The target was an FHA domain-containing protein from Myxococcota.

Target sequence: MGMPSQIPAGPALAAFYAGQRFVVNKDRFIIGRGKQSSDLTIKDPNVSRQHAMVEFLNGQYYMVDMGSTNGVEYNGQRIARKAIVEGDLFRICDHEVRFSYR

Starting minibinder sequence: NRRRREEEEEAMRRQDRFQERHFLPIYRQAERLAAYLNRYGGGLSNAQKNQIISRYYTYAYRKLQRERREFVRRDRRRREREERERRRQQQ

This is the structural model for those sequences.
Amino acid sequence: MGMPSQIPAGPALAAFYAGQRFVVNKDRFIIGRGKQSSDLTIKDPNVSRQHAMVEFLNGQYYMVDMGSTNGVEYNGQRIARKAIVEGDLFRICDHEVRFSYR
Amino acid sequence: NRRRREEEEEAMRRQDRFQERHFLPIYRQAERLAAYLNRYGGGLSNAQKNQIISRYYTYAYRKLQRERREFVRRDRRRREREERERRRQQQ
């Protein structure tokens, strides 16, 4: 019953999707279509199996597109890596994922 | 239609394999860059280190998407050739 070794040292972050709250409890938190490969699963054939990750690195959380087929959008623009700021909303296909440190 | 659904599923699997093949090296290189900055970049703030890493990802992402467009074109041409061959053999 060992603890996950990847608990982030930074401030607590949560992702919100489809009315659920997901605690970001890893340095690499995977968002994707793959149920077994994702920490936040989006059931949509247009979402890549491992679509995006939330990465904690050098004291900051980032939303990172993992080279997905259809991309990650922020404010209508595709991004590769974006620092996550309070209330940020990202779009993956027809799905929205919102983040909060509170 | 089962055949159409199967073809769409196969296309999705090809895209997942492309992504996994091409993103892993990008991630590994980003890990090496981060480690290098932590070992030798002692004059850089965490924000500066992250900015450098983000610039790398932006460059690598754009390159990957160019390669994906070429992969899609090549795969489409291959499938069209195979379809023409099937039709010819059925006549």

All structures here were generated by a model, and the effects on binding were predicted from those interfaces rather than measured.

The first design, Leu64Thr, ranked worse than the starting binder, which remained the parent. Leu64, on the binder's second helix, had rested against the target's Gly67, whereas threonine hardly reached it. Glycine leaves the backbone exposed, and a shorter, more polar side chain probably covered it less well. Contacts along the first helix also shifted, with the binder's Phe23 leaving the target's Met66.

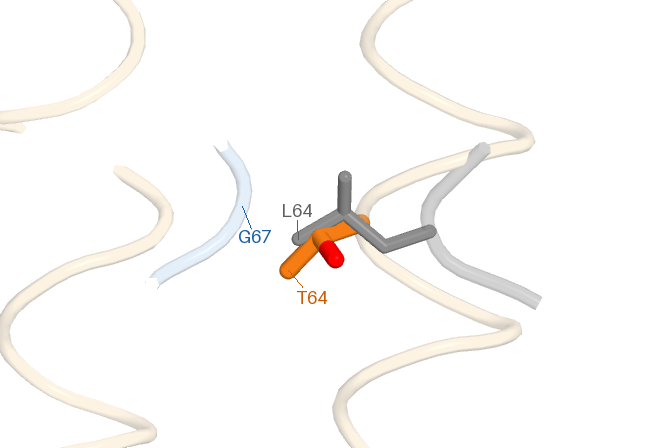
Leu64Thr beside the target's Gly67, with the old side chain in gray, the new one in orange and the target in blue. Each close-up shows one of several predicted models, with close polar atoms joined by dashes; a bond that most other predictions lack is treated as absent in the text.

Ser54Gln also scored below the parent. Serine, on the second helix, had hydrogen-bonded to the target's Arg81 and lain against it. Glutamine did the same and reached that residue's backbone as well, but the binder's Asn50, one turn away, lost its hydrogen bonds to the backbone of target Leu57 and Asn58. The longer side chain may have gained its bond at its neighbor's expense.

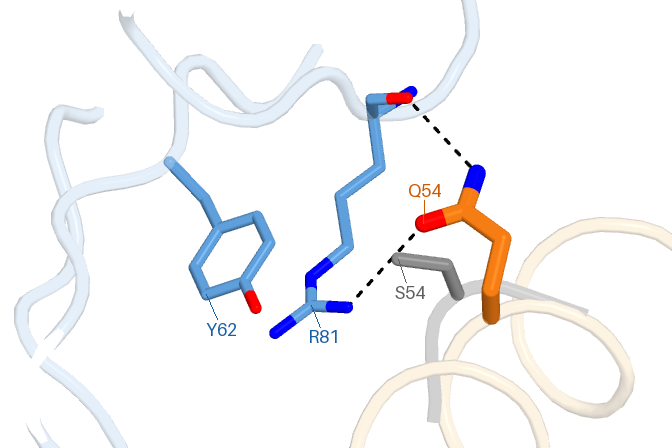
Ser54Gln with the target's Tyr62 and Arg81.

Glu20Asp/Asn50Arg/Thr58Ile was expected to be a weaker binder than the parent. Asp20 kept the salt bridge to the target's Arg49, and binder position 58 stayed at the margin of the interface. The larger change was at position 50, where arginine reached the target's Gln60 and bonded to Tyr62 but gave up asparagine's hydrogen bonds to Leu57 and Arg81. That trade was the likeliest cost, although it was not tested alone.

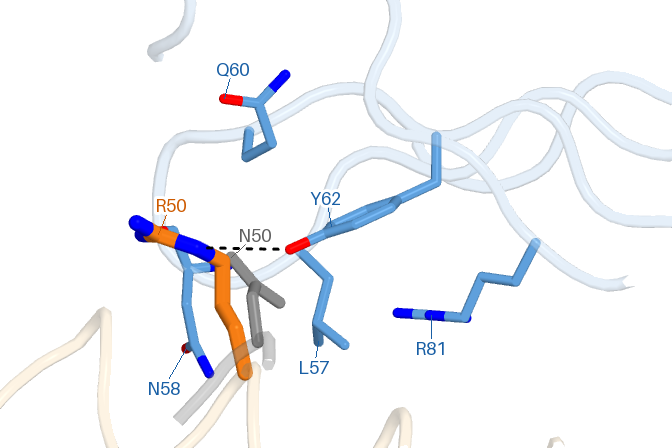
Asn50Arg with the target's Leu57, Asn58, Gln60, Tyr62 and Arg81.

Gln15Leu/Gln19Ser/Arg68Gln ranked level with the parent and was not kept. Leu15 touched the target's Thr69 as glutamine had. Ser19 lost the hydrogen bonds to the backbone of target Gln50 and Met66, while Gln68 held on to the target's Gly67 but released Thr69. Either these polar contacts were worth little, or a new bond from the binder's Asp16 to the target's Ser48 helped offset them.

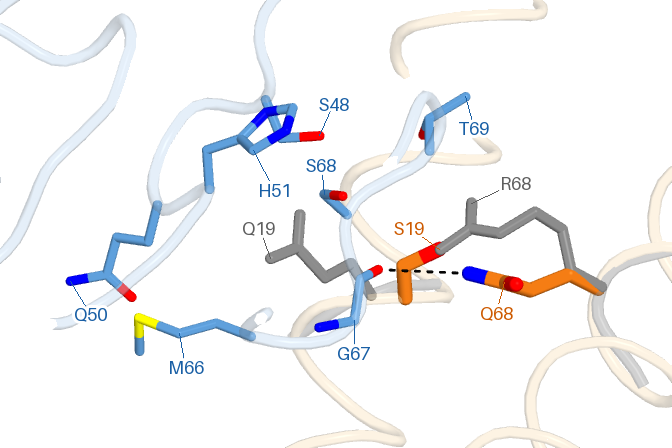
Gln19Ser and Arg68Gln near the target's Gln50, Met66, Gly67 and Thr69.

Asp16Asn/Phe23Leu/Gln65Phe scored far below the parent, and the model could not place it reliably on the target. In the parent, Asp16 had formed a salt bridge with target Arg33, Phe23 had covered Met66, and Gln65 had bonded to the backbone of Ser68. Removing a negative charge from between the target's Arg33 and Arg49 was a plausible cause, but the three effects could not be separated.

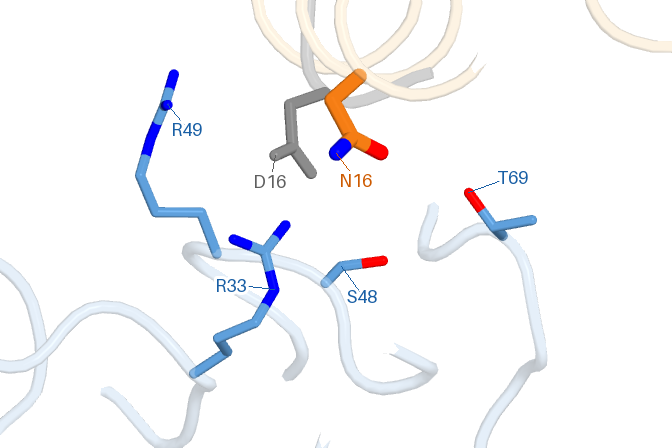
Asp16Asn laid onto the parent's pose, with the target's Arg33, Ser48, Arg49 and Thr69.

Gln15Arg ranked better and became the new parent. Glutamine, on the first helix, had leaned on the target's Thr69, while arginine only grazed it and found no new partner. The contacts did not explain the gain.

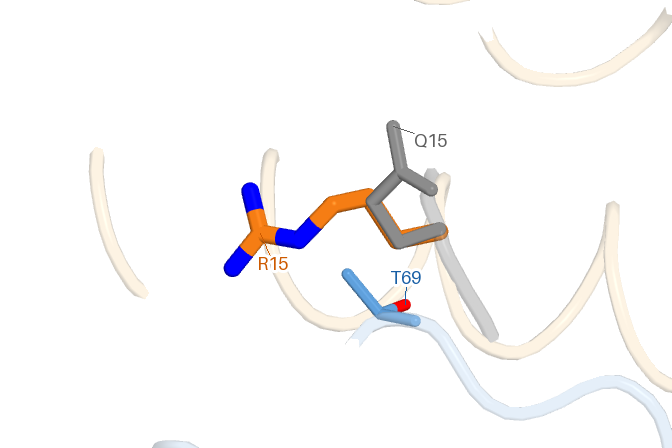
Gln15Arg beside the target's Thr69.

Asn46Asp left the ranking essentially unchanged, so the Gln15Arg parent stood. Both side chains, near the start of the second helix, lay against the target's Asn58. They are almost the same shape, and this contact seemed indifferent to the added charge.

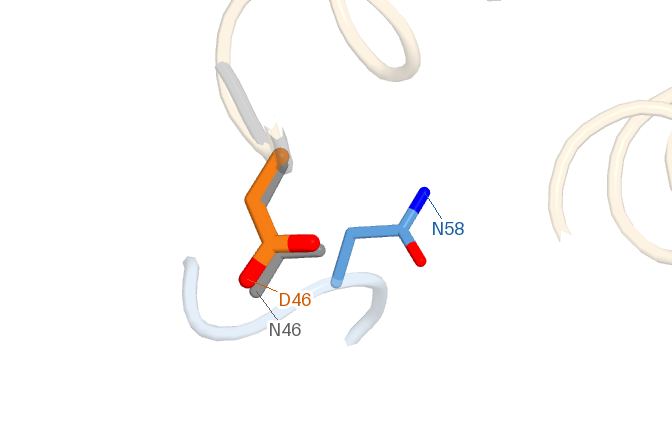
Asn46Asp beside the target's Asn58.

Arg15Lys/Phe23Tyr/Ser54Asn was expected to be a much weaker binder. Locally, little happened: Lys15 remained just within reach of the target's Thr69, Tyr23 kept Met66 and added Gly67, and Asn54 still bonded to Arg81. However, the binder's Asp16 lost its backbone hydrogen bond and close contact with target Arg49. The first helix may have been unsettled, though no single mutation could be blamed.

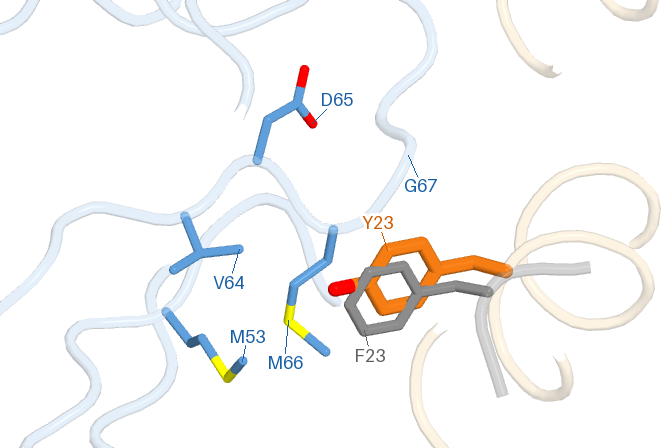
Phe23Tyr with the target's Met53, Val64, Met66 and Gly67.

Val72Leu scored about the same as the parent and was set aside. Neither side chain, far along the second helix, made lasting contact with the target. The hydrogen bond from the binder's Gln65 to the target's Ser68 backbone disappeared without evident cost, suggesting it was dispensable.

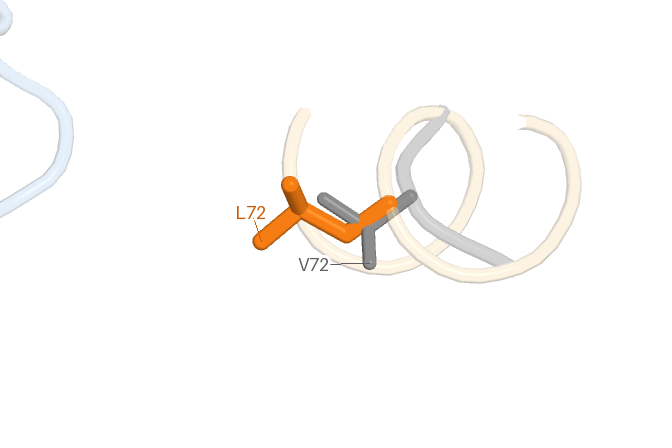
Val72Leu, with no target residue close enough to be drawn.

Asn50Phe/Ser54Gln/Tyr61Val ranked far worse than the parent. Phe50 still touched the target's Tyr62, but the hydrogen bonds to Leu57, Asn58 and Arg81 were gone. Val61 stayed against target Asp65 and Ala80 without tyrosine's bonds to Asp65 and Arg78, and Gln54, already unfavorable alone, bonded to the Arg81 backbone. The binder's Met12 also left the target's Arg33 and Pro45. So much polar pairing was lost along the second helix that the penalty may have been shared.

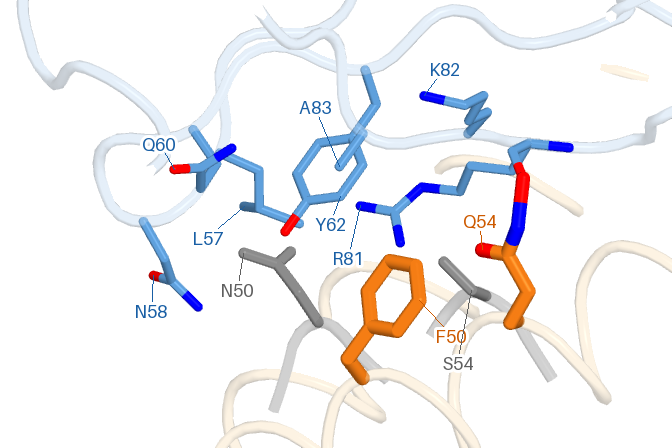
Asn50Phe and Ser54Gln with the target's Leu57, Asn58, Tyr62 and Arg81.

With Lys49Asp, the design fell far below the parent. Lysine's long side chain had lain against the target's Asn58, which aspartate scarcely reached. Across the interface, the binder's Asp16 lost its bond to the target's Arg49 backbone, and Gln19 slipped off Met66 and Ser68. Shortening the side chain and reversing its charge may have altered how the whole binder sat, since the local loss seemed too small to account for the drop.

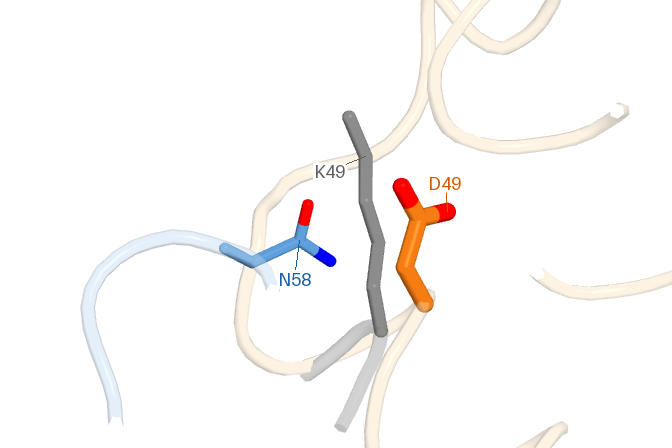
Lys49Asp beside the target's Asn58.

Asp16His was likewise expected to be a far weaker binder. Aspartate had paired with the target's Arg33 and bonded to the backbone of Arg49. Histidine instead hydrogen-bonded to the target's Ser48 and Pro45 backbone, and the binder's Met12 came away from Arg33 and Pro45. Together with the earlier design containing Asp16Asn, this suggested that the site needed a small, negatively charged side chain, and that neutral hydrogen bonds were no substitute.

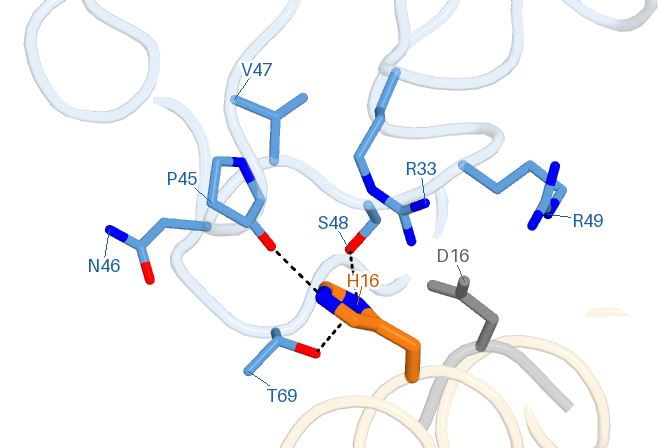
Asp16His with the target's Arg33, Pro45, Ser48 and Arg49.

Gln19Asn/Tyr61Met/Val72Leu scored above the parent and replaced it. Gln19 had bonded to the target's Ser48 and the backbone of Gln50 and Met66, whereas the shorter asparagine sat against Gly67 and bonded to Thr69. Met61 gave up tyrosine's bonds to target Asp65 and Arg78 but kept a nonpolar contact with Ala80. Leu72 remained clear of the target and had been neutral alone, so the gain probably came from position 19, position 61 or both. A better fit may have outweighed the lost hydrogen bonds.

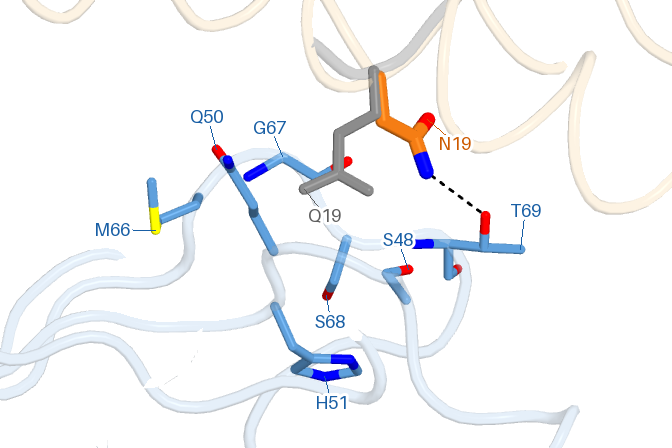
Gln19Asn with the target's Ser48, Gln50, Met66, Gly67 and Thr69.

Tyr27Leu ranked alongside this new parent and was not carried forward. Tyrosine, on the first helix, had spanned the target's Arg28 and Met53, while leucine touched only Arg28. The binder's Glu31 formed a salt bridge with that arginine, perhaps making up for the smaller side chain.

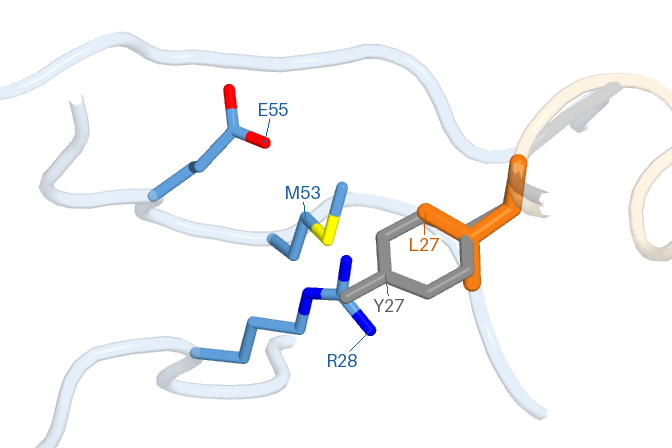
Tyr27Leu with the target's Arg28, Met53 and Glu55.

Glu20Met/Asn38Lys/Ser54Ala ranked worse than the parent. Met20 stayed against the target's Gln50 but could not replace the salt bridge to Arg49, and Lys38 lost only a glancing contact with target Asn58. Ala54, lacking a hydroxyl, no longer bonded to the target's Arg81, and the binder's Asn50 again let go of the Leu57 and Asn58 backbone. The losses at either position 20 or position 54 could have accounted for the decline.

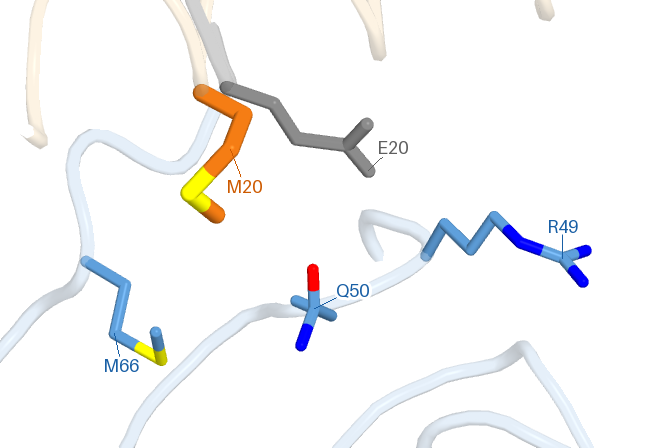
Glu20Met with the target's Arg49, Gln50 and Met66.

Arg68Gln made no appreciable difference to the ranking, and the parent was retained. Glutamine preserved the hydrogen bonds to the backbone of target Gly67 and Ser68. It lost the contact with Thr69 but also removed a positive charge from beside the target's Arg78, and those effects may have cancelled.

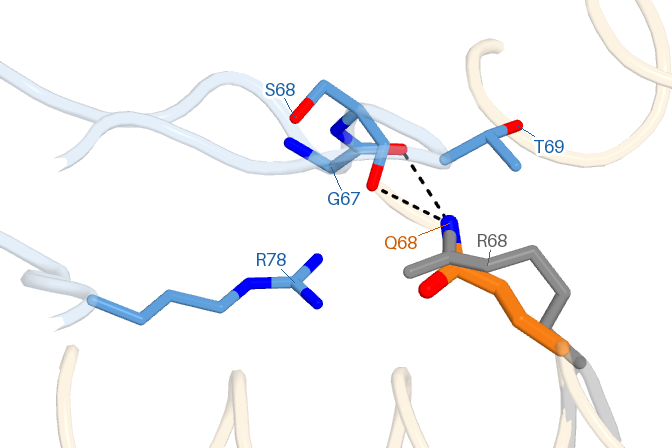
Arg68Gln with the target's Gly67, Ser68, Thr69 and Arg78.

The best design overall was therefore Gln15Arg/Gln19Asn/Tyr61Met/Val72Leu. It ranked far better than the starting binder, and its interface was predicted with confidence.

Final sequence: NRRRREEEEEAMRRRDRFNERHFLPIYRQAERLAAYLNRYGGGLSNAQKNQIISRYYTYAMRKLQRERREFLRRDRRRREREERERRRQQQ

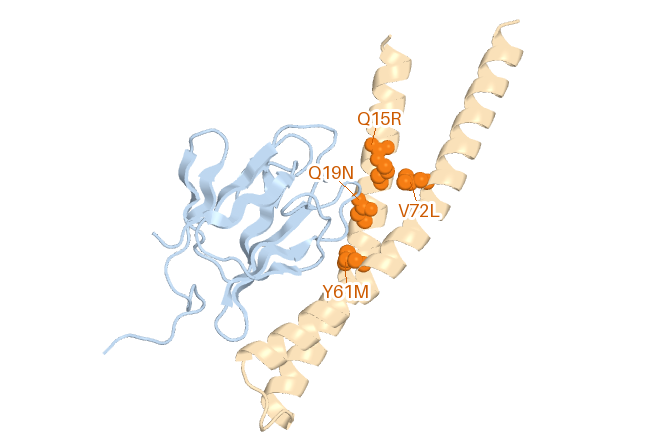
The final complex, with the target in pale blue, the binder in pale orange and the side chains that differ from the start as orange spheres.

On the binder's first helix, the predictions favored acidic side chains facing the target's arginines: most clearly Asp16 at Arg33 and, less certainly, Glu20 at Arg49. The best design also kept Phe23 over the target's Met66. On the second helix, they favored compact polar residues, with Asn50 bonding to the target's Leu57, Asn58 and Arg81, and Ser54 to Arg81. Longer side chains suited the contacts made by Lys49 with target Asn58 and by Leu64 with target Gly67. Ile53 and Tyr57 lay against the target's Arg81 but were never varied.

Arg15 was preferred to glutamine for reasons that remained unclear, and Asn19 and Met61 were favored in combination, while binder positions 27, 46, 68 and 72 tolerated the substitutions tried. The predictions argued against neutralizing Asp16, enlarging Asn50, replacing Ser54, shortening Leu64 or putting aspartate at position 49. Above all, a new hydrogen bond was no sign of a better design when it displaced the ones that appeared to hold the helices in position.